# Side-chain swaps in a minibinder against an actinomycete cupin

The target is a cupin from Actinomycetes, possibly one domain of a larger protein. Its site combines strands, which carry aromatic and charged side chains, with neighbouring loops. The 68-residue binder faces it with helices 2 and 3.

Target sequence: MSTQKQPTTATVKGPEEWFTGDAYFNAYYTGRAPSRVRLNLVRFTPGAHTAWHRHAVGQILHVTEGRGYVQSLGEDLVELHPGDTVYTPAGEWHWHGATADNFMCHLALWEAPTNSGDPETEWGDKLTDGQYPTDTTHTTS

Starting binder: MTKRERAAELLRRARRAAPRLTPKYRRAFDAELDRILSRIRRRGGRLTDNDANDLMIVAVWALKKARR

Predicted complex (target, then binder):
């Protein structure tokens, strides 16, 4: 047993049901028991974003490139930049993606739940008109 | 065709199509491509699978956005 580099996995495109625009995923690591960790690289093209969703255990996003947004239901929009780390708590509805003018790339880290009855990720509706900012002048001011 | 060769082919097509992009999309294309290529250059020109994936993603996006 020794430390080994993980092989590159195939790039998977996010399904249209849960993504607006193009988003792409590479699974960097999937934990083997007793580990439950999931680590993906996620890339969004300009304007691309998730539907509303939530994670049974929560999710960490760490932005590596570009510019993006994250917003929890009922909260203000948060703009994301390289180096930012965001935690979306267990059960909290949120969405995230790239700004209209930029690509955005982030690591996604989360865990499979210990309780086999809960879905790991629960998806809701796509964003409706007016929920996604189409103008980069929309900032926290 | 290798992943490297496919990425290069897609990028060539995207560069030829780039003049048809809107100014906003052209800036996004140029910025992202510069970022990826600069990263490869800092690594001495060695292209990883992740670099090829990134190049293909930006190229496919540009080709889609350049269509009328």
């Amino acid at each position: 047993m020794s430390t080994q580099k993980q092989p590159t996995t195939a790039t998977v495109k996010g399904p249209e049901e849960w993504f607006t625009g193009d988003a792409y995923f590479n699974a960097y690591y999937t934990g083997r028991a007793p580990s439950r960790v999931r680590l993906n690289l996620v890339r969004f093209t300009p304007g691309a974003h998730t539907a509303w969703h939530r994670h049974a255990v929560g999710q960490i996003l760490h932005v590596t490139e570009g510019r993006g947004y994250v917003q929890s239901l009922g909260e203000d929009l948060v703009e994301l930049h390289p180096g930012d780390t965001v935690y979306t708590p267990a059960g909290e509805w949120h969405w995230h993606g790239a700004t209209a003018d930029n690509f955005m790339c982030h690591l996604a880290l989360w865990e499979a739940p210990t309780n086999s009855g809960d879905p790991e990720t629960e998806w809701g509706d796509k964003l409706t008109d007016g929920q996604y900012p189409t103008d980069t002048t929309h900032t926290t001011s | 065709m290798t992943k490297r060769e496919r990425a290069a082919e897609l990028l060539r097509r995207a560069r030829r199509a780039a003049p048809r992009l809107t100014p906003k999309y052209r800036r996004a294309f140029d910025a992202e491509l510069d970022r990826i290529l600069s990263r490869i250059r800092r690594r001495g020109g060695r292209l990883t699978d992740n670099d090829a994936n990134d190049l293909m993603i930006v190229a496919v996006w540009a080709l889609k956005k350049a269509r009328r």

All structures and binding outcomes here are computed predictions, with no experimental measurement behind them. Each variant is built on and compared with the baseline, the best design up to that point.

## Val60Arg

Binder Val60, on helix 3, has no steady contact with the target. With arginine there, predicted affinity decreases. Arg60 finds no partner either, while binder Asp49 loses its packing on target Thr8 and binder Asn50 its hydrogen bond to target Tyr28. The long, charged side chain may shift the helix.

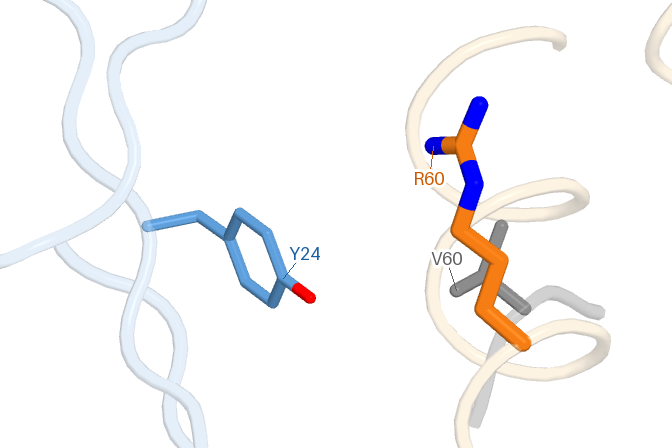
Val60Arg near target Tyr24, with the old side chain gray, the new one orange and target residues blue. In every panel, a dashed line is a polar contact in that particular model; the discussion ignores those that don't recur across predictions.

## Ala28Ile

Ala28, on binder helix 2, only grazes target Pro46, Asp101 and Phe103. The isoleucine variant comes out ahead in the prediction and becomes the baseline. Ile28 packs against Asp101 and Phe103, although binder Lys24 stops packing on Asp101. The larger nonpolar group probably fills space beside the phenyl ring that a methyl leaves empty.

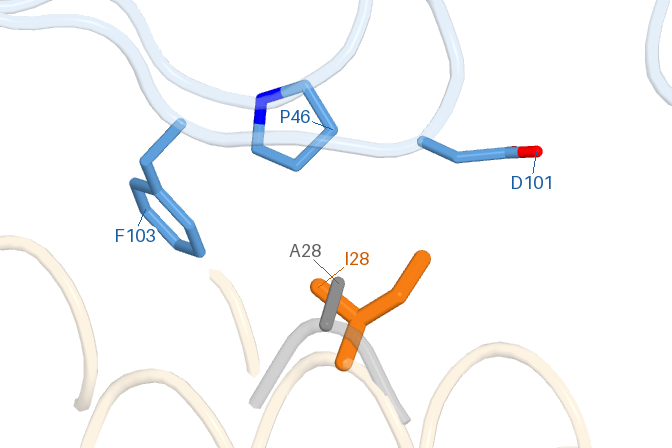
Ala28Ile with target Pro46, Asp101 and Phe103.

## Asp54Gly

On binder helix 3, Asp54 packs against target Arg43 and forms a salt bridge with it. Predicted affinity holds about level with glycine, so the baseline stays. Gly54 hardly reaches Arg43, while binder Arg39 gains a salt bridge to target Glu65 and approaches the like-charged Arg43. The original bridge may be worth little, or the new one may compensate.

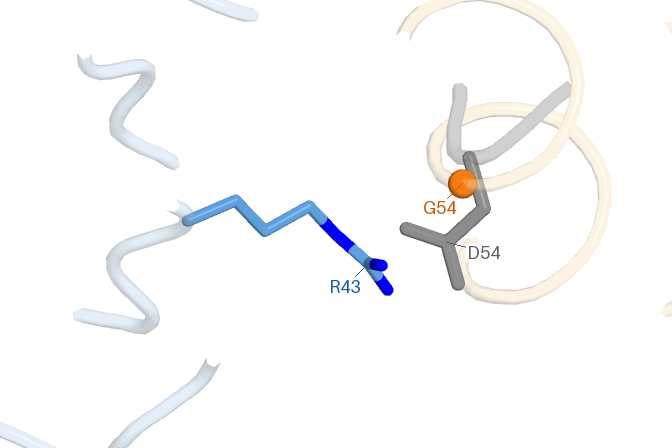
Asp54Gly beside target Arg43.

## Trp61Met

Binder Trp61, on helix 3, lies against target Thr45, Pro46 and Phe103. Methionine makes predicted affinity fall sharply, and the binder can no longer be placed with confidence. A thin, flexible chain probably cannot replace the broad indole face on this loop surface.

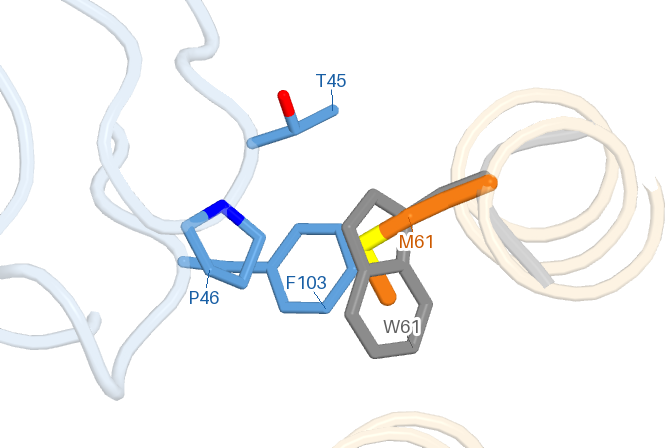
Trp61Met laid onto the earlier design's pose, with target Thr45, Pro46 and Phe103.

## Ile28Arg and Ile57Tyr

Binder Ile28 packs on target Asp101 and Phe103, and Ile57, on helix 3, rests on target Tyr24 and Arg43. The double swap comes out far behind in the prediction. No reliable pose emerges, so its contacts are unknown. Charge beside Phe103, extra bulk at position 57, or both could be responsible.

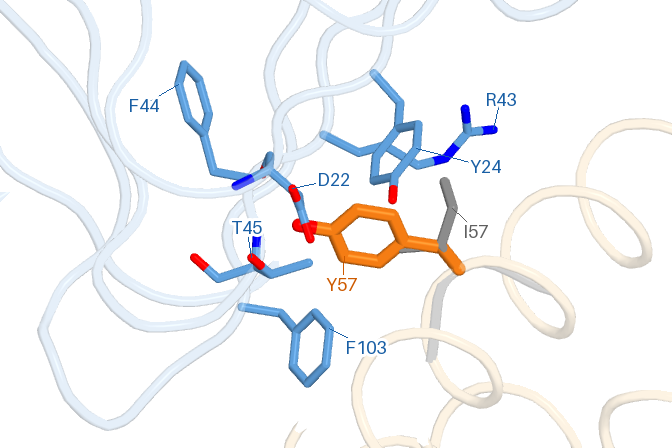
Ile57Tyr laid onto the earlier design's pose, with target Asp22, Tyr24, Arg43, Phe44, Thr45 and Phe103.

## Arg35Asn and Trp61Val

Arg35, on binder helix 2, packs and pairs its charge with target Glu65, while binder Trp61 covers target Thr45, Pro46 and Phe103. Predicted affinity decreases steeply, and the modelled placement is uncertain. Given the methionine result, losing the indole could be enough to explain this, so the value of Arg35 remains unclear.

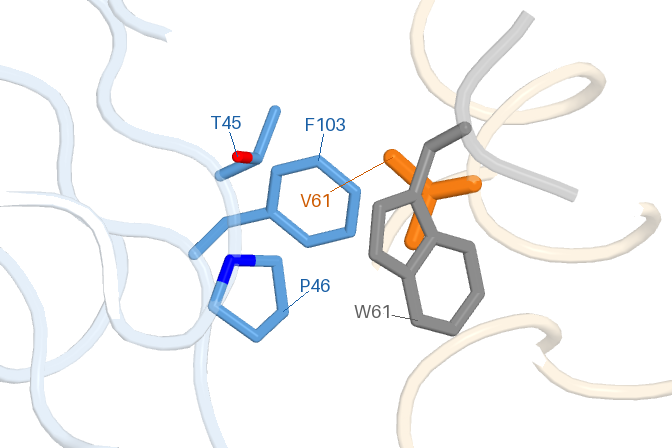
Trp61Val with target Thr45, Pro46 and Phe103.

## Lys24Arg and Asn50His

In the baseline, Lys24 on binder helix 2 forms a salt bridge with target Asp101, and Asn50 on helix 3 hydrogen-bonds to target Arg43. Predicted affinity rises, and both swaps are carried forward.

Arg24 keeps the bridge. His50 packs on target Leu41, hydrogen-bonds to target Tyr28 and Arg43, and adds a backbone hydrogen bond with Arg43. A ring that can both pack and hydrogen-bond plausibly suits this mixed strand surface, although neither swap is tested alone.

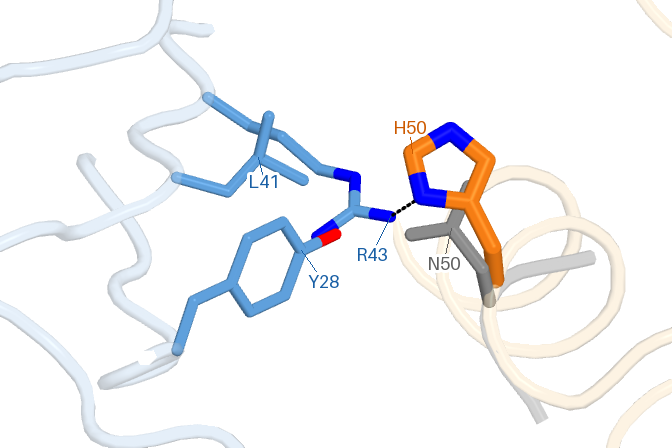
Asn50His with target Tyr28, Leu41 and Arg43.

## Asp49Pro and Lys64Tyr

Near opposite ends of binder helix 3, Asp49 packs on target Thr8, and Lys64 forms a salt bridge with target Asp22 close to the like-charged target Lys13. This variant comes out behind in the prediction. Pro49 only brushes Thr8, and Tyr64 makes no lasting contact. The missing bridge may matter, as may proline's constraint on the backbone.

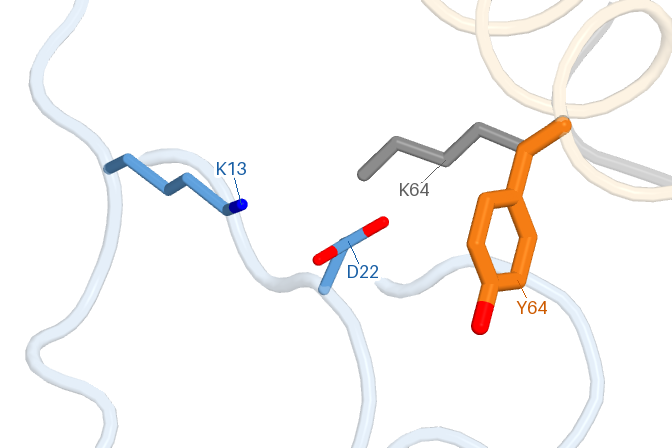
Lys64Tyr with target Lys13 and Asp22.

## Ile28Lys and Lys64Arg

These swaps replace binder Ile28, which sits on target Asp101 and Phe103, and binder Lys64, the partner of target Asp22. Predicted affinity falls a long way.

Arg64 keeps the contacts of the lysine. Lys28 packs on target Pro46 and Asp101, forms a salt bridge with Asp101 and hydrogen-bonds to the backbone of target Ala100, but leaves Phe103. Binder Asn53 also loses its hydrogen bond to target Thr11. The new polar contacts may not repay the lost nonpolar packing, though Arg64 could share the blame.

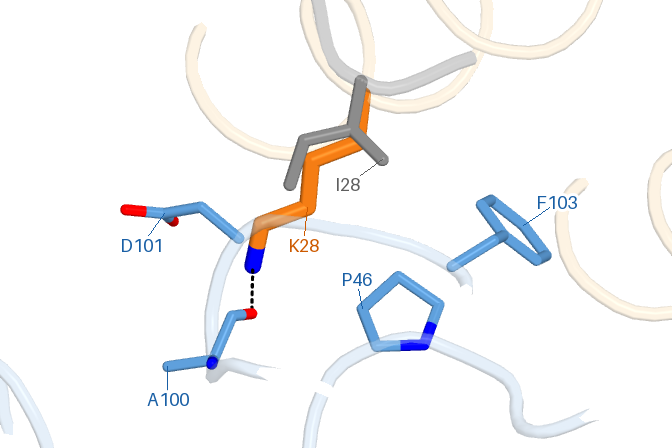
Ile28Lys with target Pro46, Ala100, Asp101 and Phe103.

## Asp54Glu and Ile57Phe

Binder Asp54 holds a salt bridge to target Arg43, and binder Ile57, a turn away, packs on Arg43 and target Tyr24. Together the swaps bring a large decrease in predicted affinity.

Glu54 loses the bridge and only skims target Arg43 and Cys105. Phe57 extends its packing to target Phe44, Thr45 and Phe103. Meanwhile, binder Asp49 leaves target Thr8, binder His50 loses its backbone hydrogen bond with Arg43, and binder Asn53 lets go of target Thr11. One or both larger side chains may lever this end of helix 3 away.

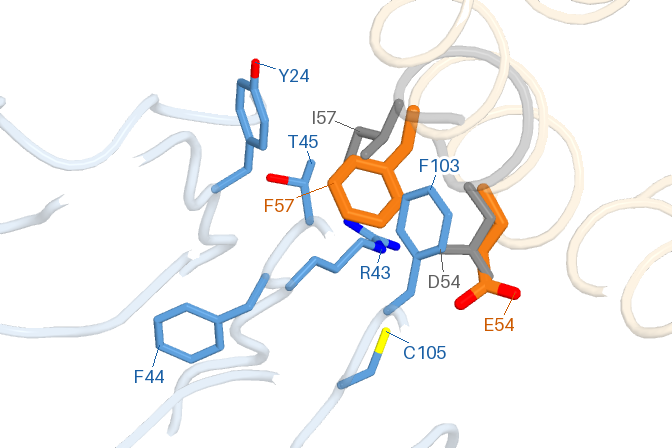
Ile57Phe and Asp54Glu with target Tyr24, Arg43, Phe44, Thr45, Phe103 and Cys105.

## Asn53Asp

Asn53, on binder helix 3, hydrogen-bonds to target Thr11. Aspartate leaves predicted affinity essentially unchanged and is not kept. Asp53 retains the bond, probably because a threonine hydroxyl can pair with either an amide or a carboxylate.

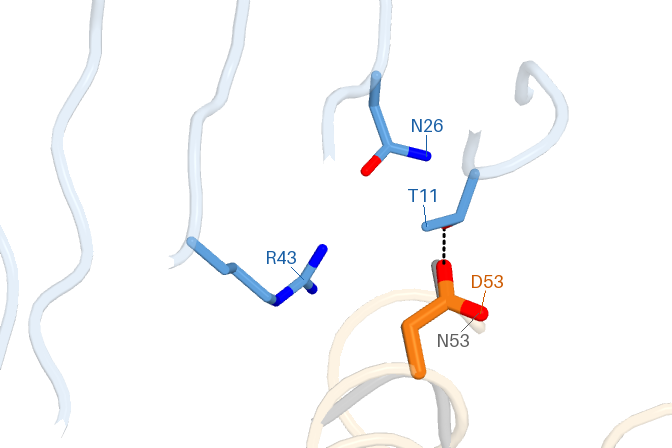
Asn53Asp with target Thr11, Asn26 and Arg43.

## Ile57Trp

Here binder Ile57, packed on target Tyr24 and Arg43, is swapped alone. Tryptophan comes out far behind in the prediction. It keeps those contacts and adds target Phe44 and Phe103, but the hydrogen bond from binder Asn53 to target Thr11 disappears. Every variant with an aromatic residue here fares badly, suggesting that a ring is too bulky for the helix to seat properly.

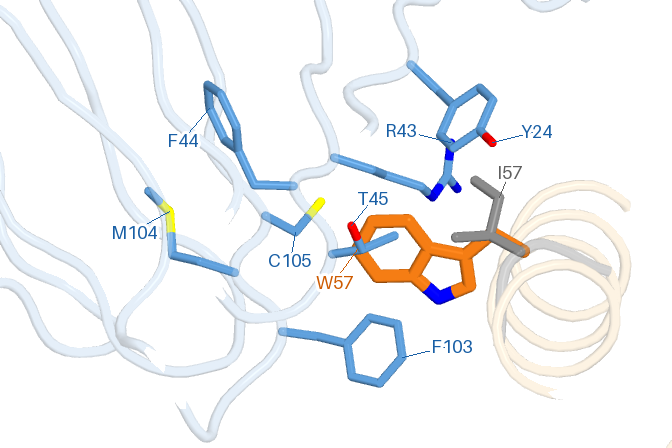
Ile57Trp with target Tyr24, Arg43, Phe44, Thr45, Phe103, Met104 and Cys105.

## Val60Ile

In the current baseline, binder Val60 lightly touches target Tyr24. Predicted affinity is about the same with isoleucine, and valine stays. Ile60 makes equally faint contact. This edge position seems to tolerate a modest nonpolar side chain better than it does arginine.

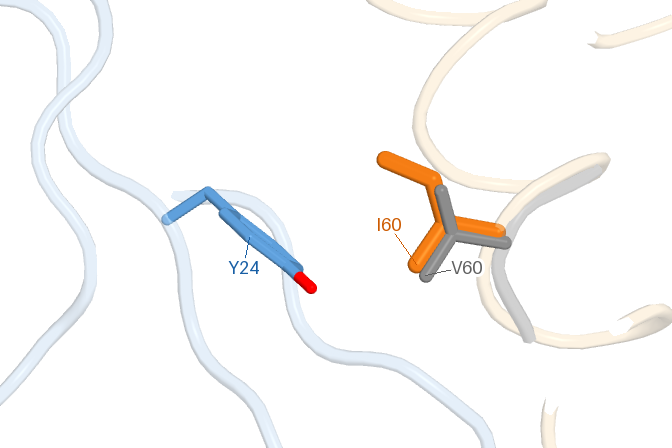
Val60Ile beside target Tyr24.

## Asp49Ser

Binder Asp49 packs against target Thr8. The serine variant draws roughly level in the prediction, leaving the baseline in place. Ser49 scarcely meets Thr8, so that packing probably contributes little. By extension, its loss is an unlikely explanation for the Asp49Pro and Lys64Tyr result.

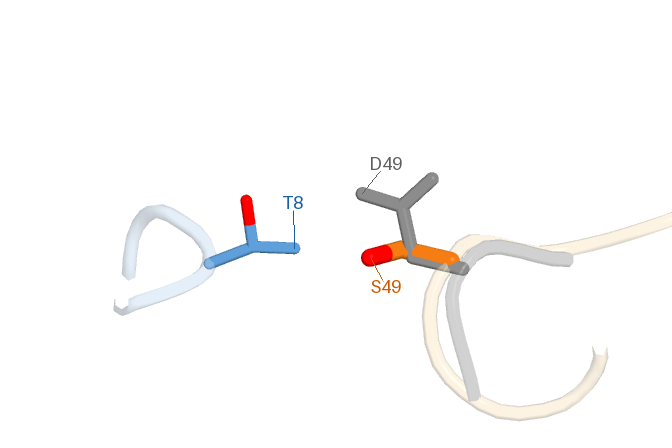
Asp49Ser beside target Thr8.

## Ile28Gln

This swap changes only binder Ile28, which contacts target Asp101 and Phe103. Predicted affinity falls. Gln28 packs on target Pro46 and Asp101 and hydrogen-bonds to Asp101, but, like lysine, gives up Phe103. Taken with the alanine, arginine and lysine results, this suggests that nonpolar contact with the ring matters more than a polar bond nearby.

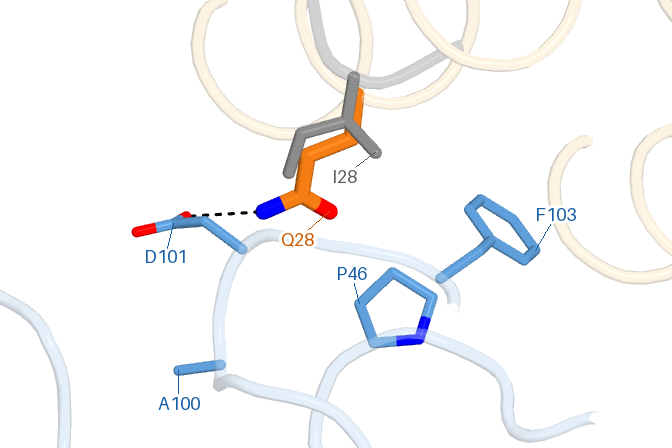
Ile28Gln with target Pro46, Ala100, Asp101 and Phe103.

## Asp54Ser and Arg68Gln

Binder Asp54 pairs with target Arg43, whereas Arg68, in the binder's terminal loop, has no stable target contact. Predicted affinity increases, and the variant becomes the baseline.

Ser54 hydrogen-bonds to Arg43, and Gln68 stays clear of the target. Binder His50 gains a hydrogen bond to target Glu65, while binder Glu32 moves near that like charge. A small hydroxyl may keep a link to Arg43, which glycine cannot, without the possible crowding of glutamate. An indirect contribution from Gln68 cannot be excluded.

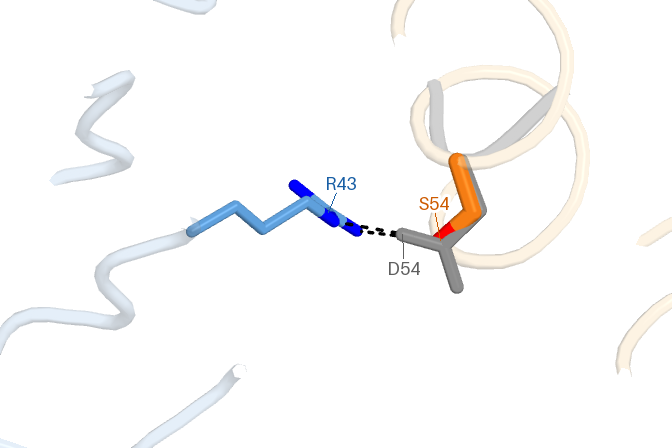
Asp54Ser beside target Arg43.

## The resulting design

The best design carries Lys24Arg, Ala28Ile, Asn50His, Asp54Ser and Arg68Gln. It comes out far ahead of the starting binder in the prediction, with a confidently modelled interface.

Final binder: MTKRERAAELLRRARRAAPRLTPRYRRIFDAELDRILSRIRRRGGRLTDHDANSLMIVAVWALKKARQ

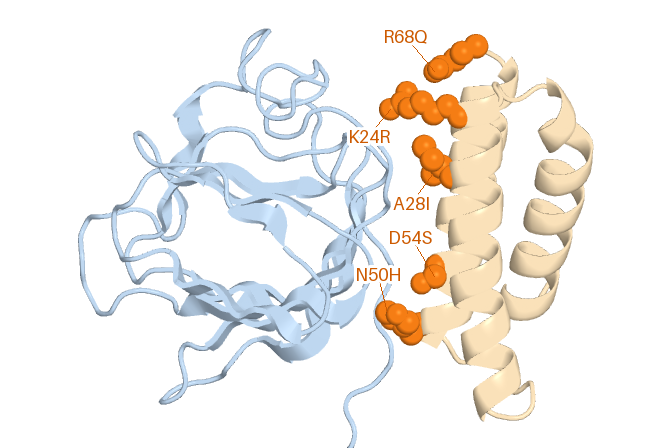
The final complex, with the target pale blue, the binder pale orange and side chains that differ from the start as orange spheres.

## What this target wants

The predictions favor nonpolar packing around target Phe103, with tryptophan at binder position 61 reaching across to target Thr45 and Pro46, and isoleucine at 28. Binder Val58 and Glu32 also pack on Phe103 but are untested. Against target Tyr24 and Arg43, binder position 57 does best with a compact isoleucine.

Around that core, the favored design has histidine at 50 and serine at 54, both bonding to target Arg43, though each arrives alongside another swap. Basic residues meet the target's acids: binder Arg24 and Arg27 at Asp101, Arg35 and Arg39 at Glu65, and Lys64 at Asp22. Binder positions 49, 53 and 60 tolerate conservative changes.

The predictions argue against smaller side chains at binder position 61, polar or charged ones at 28, aromatic rings at 57 and arginine at 60. Added contacts at one position can come with a worse prediction when others along helix 3 are lost.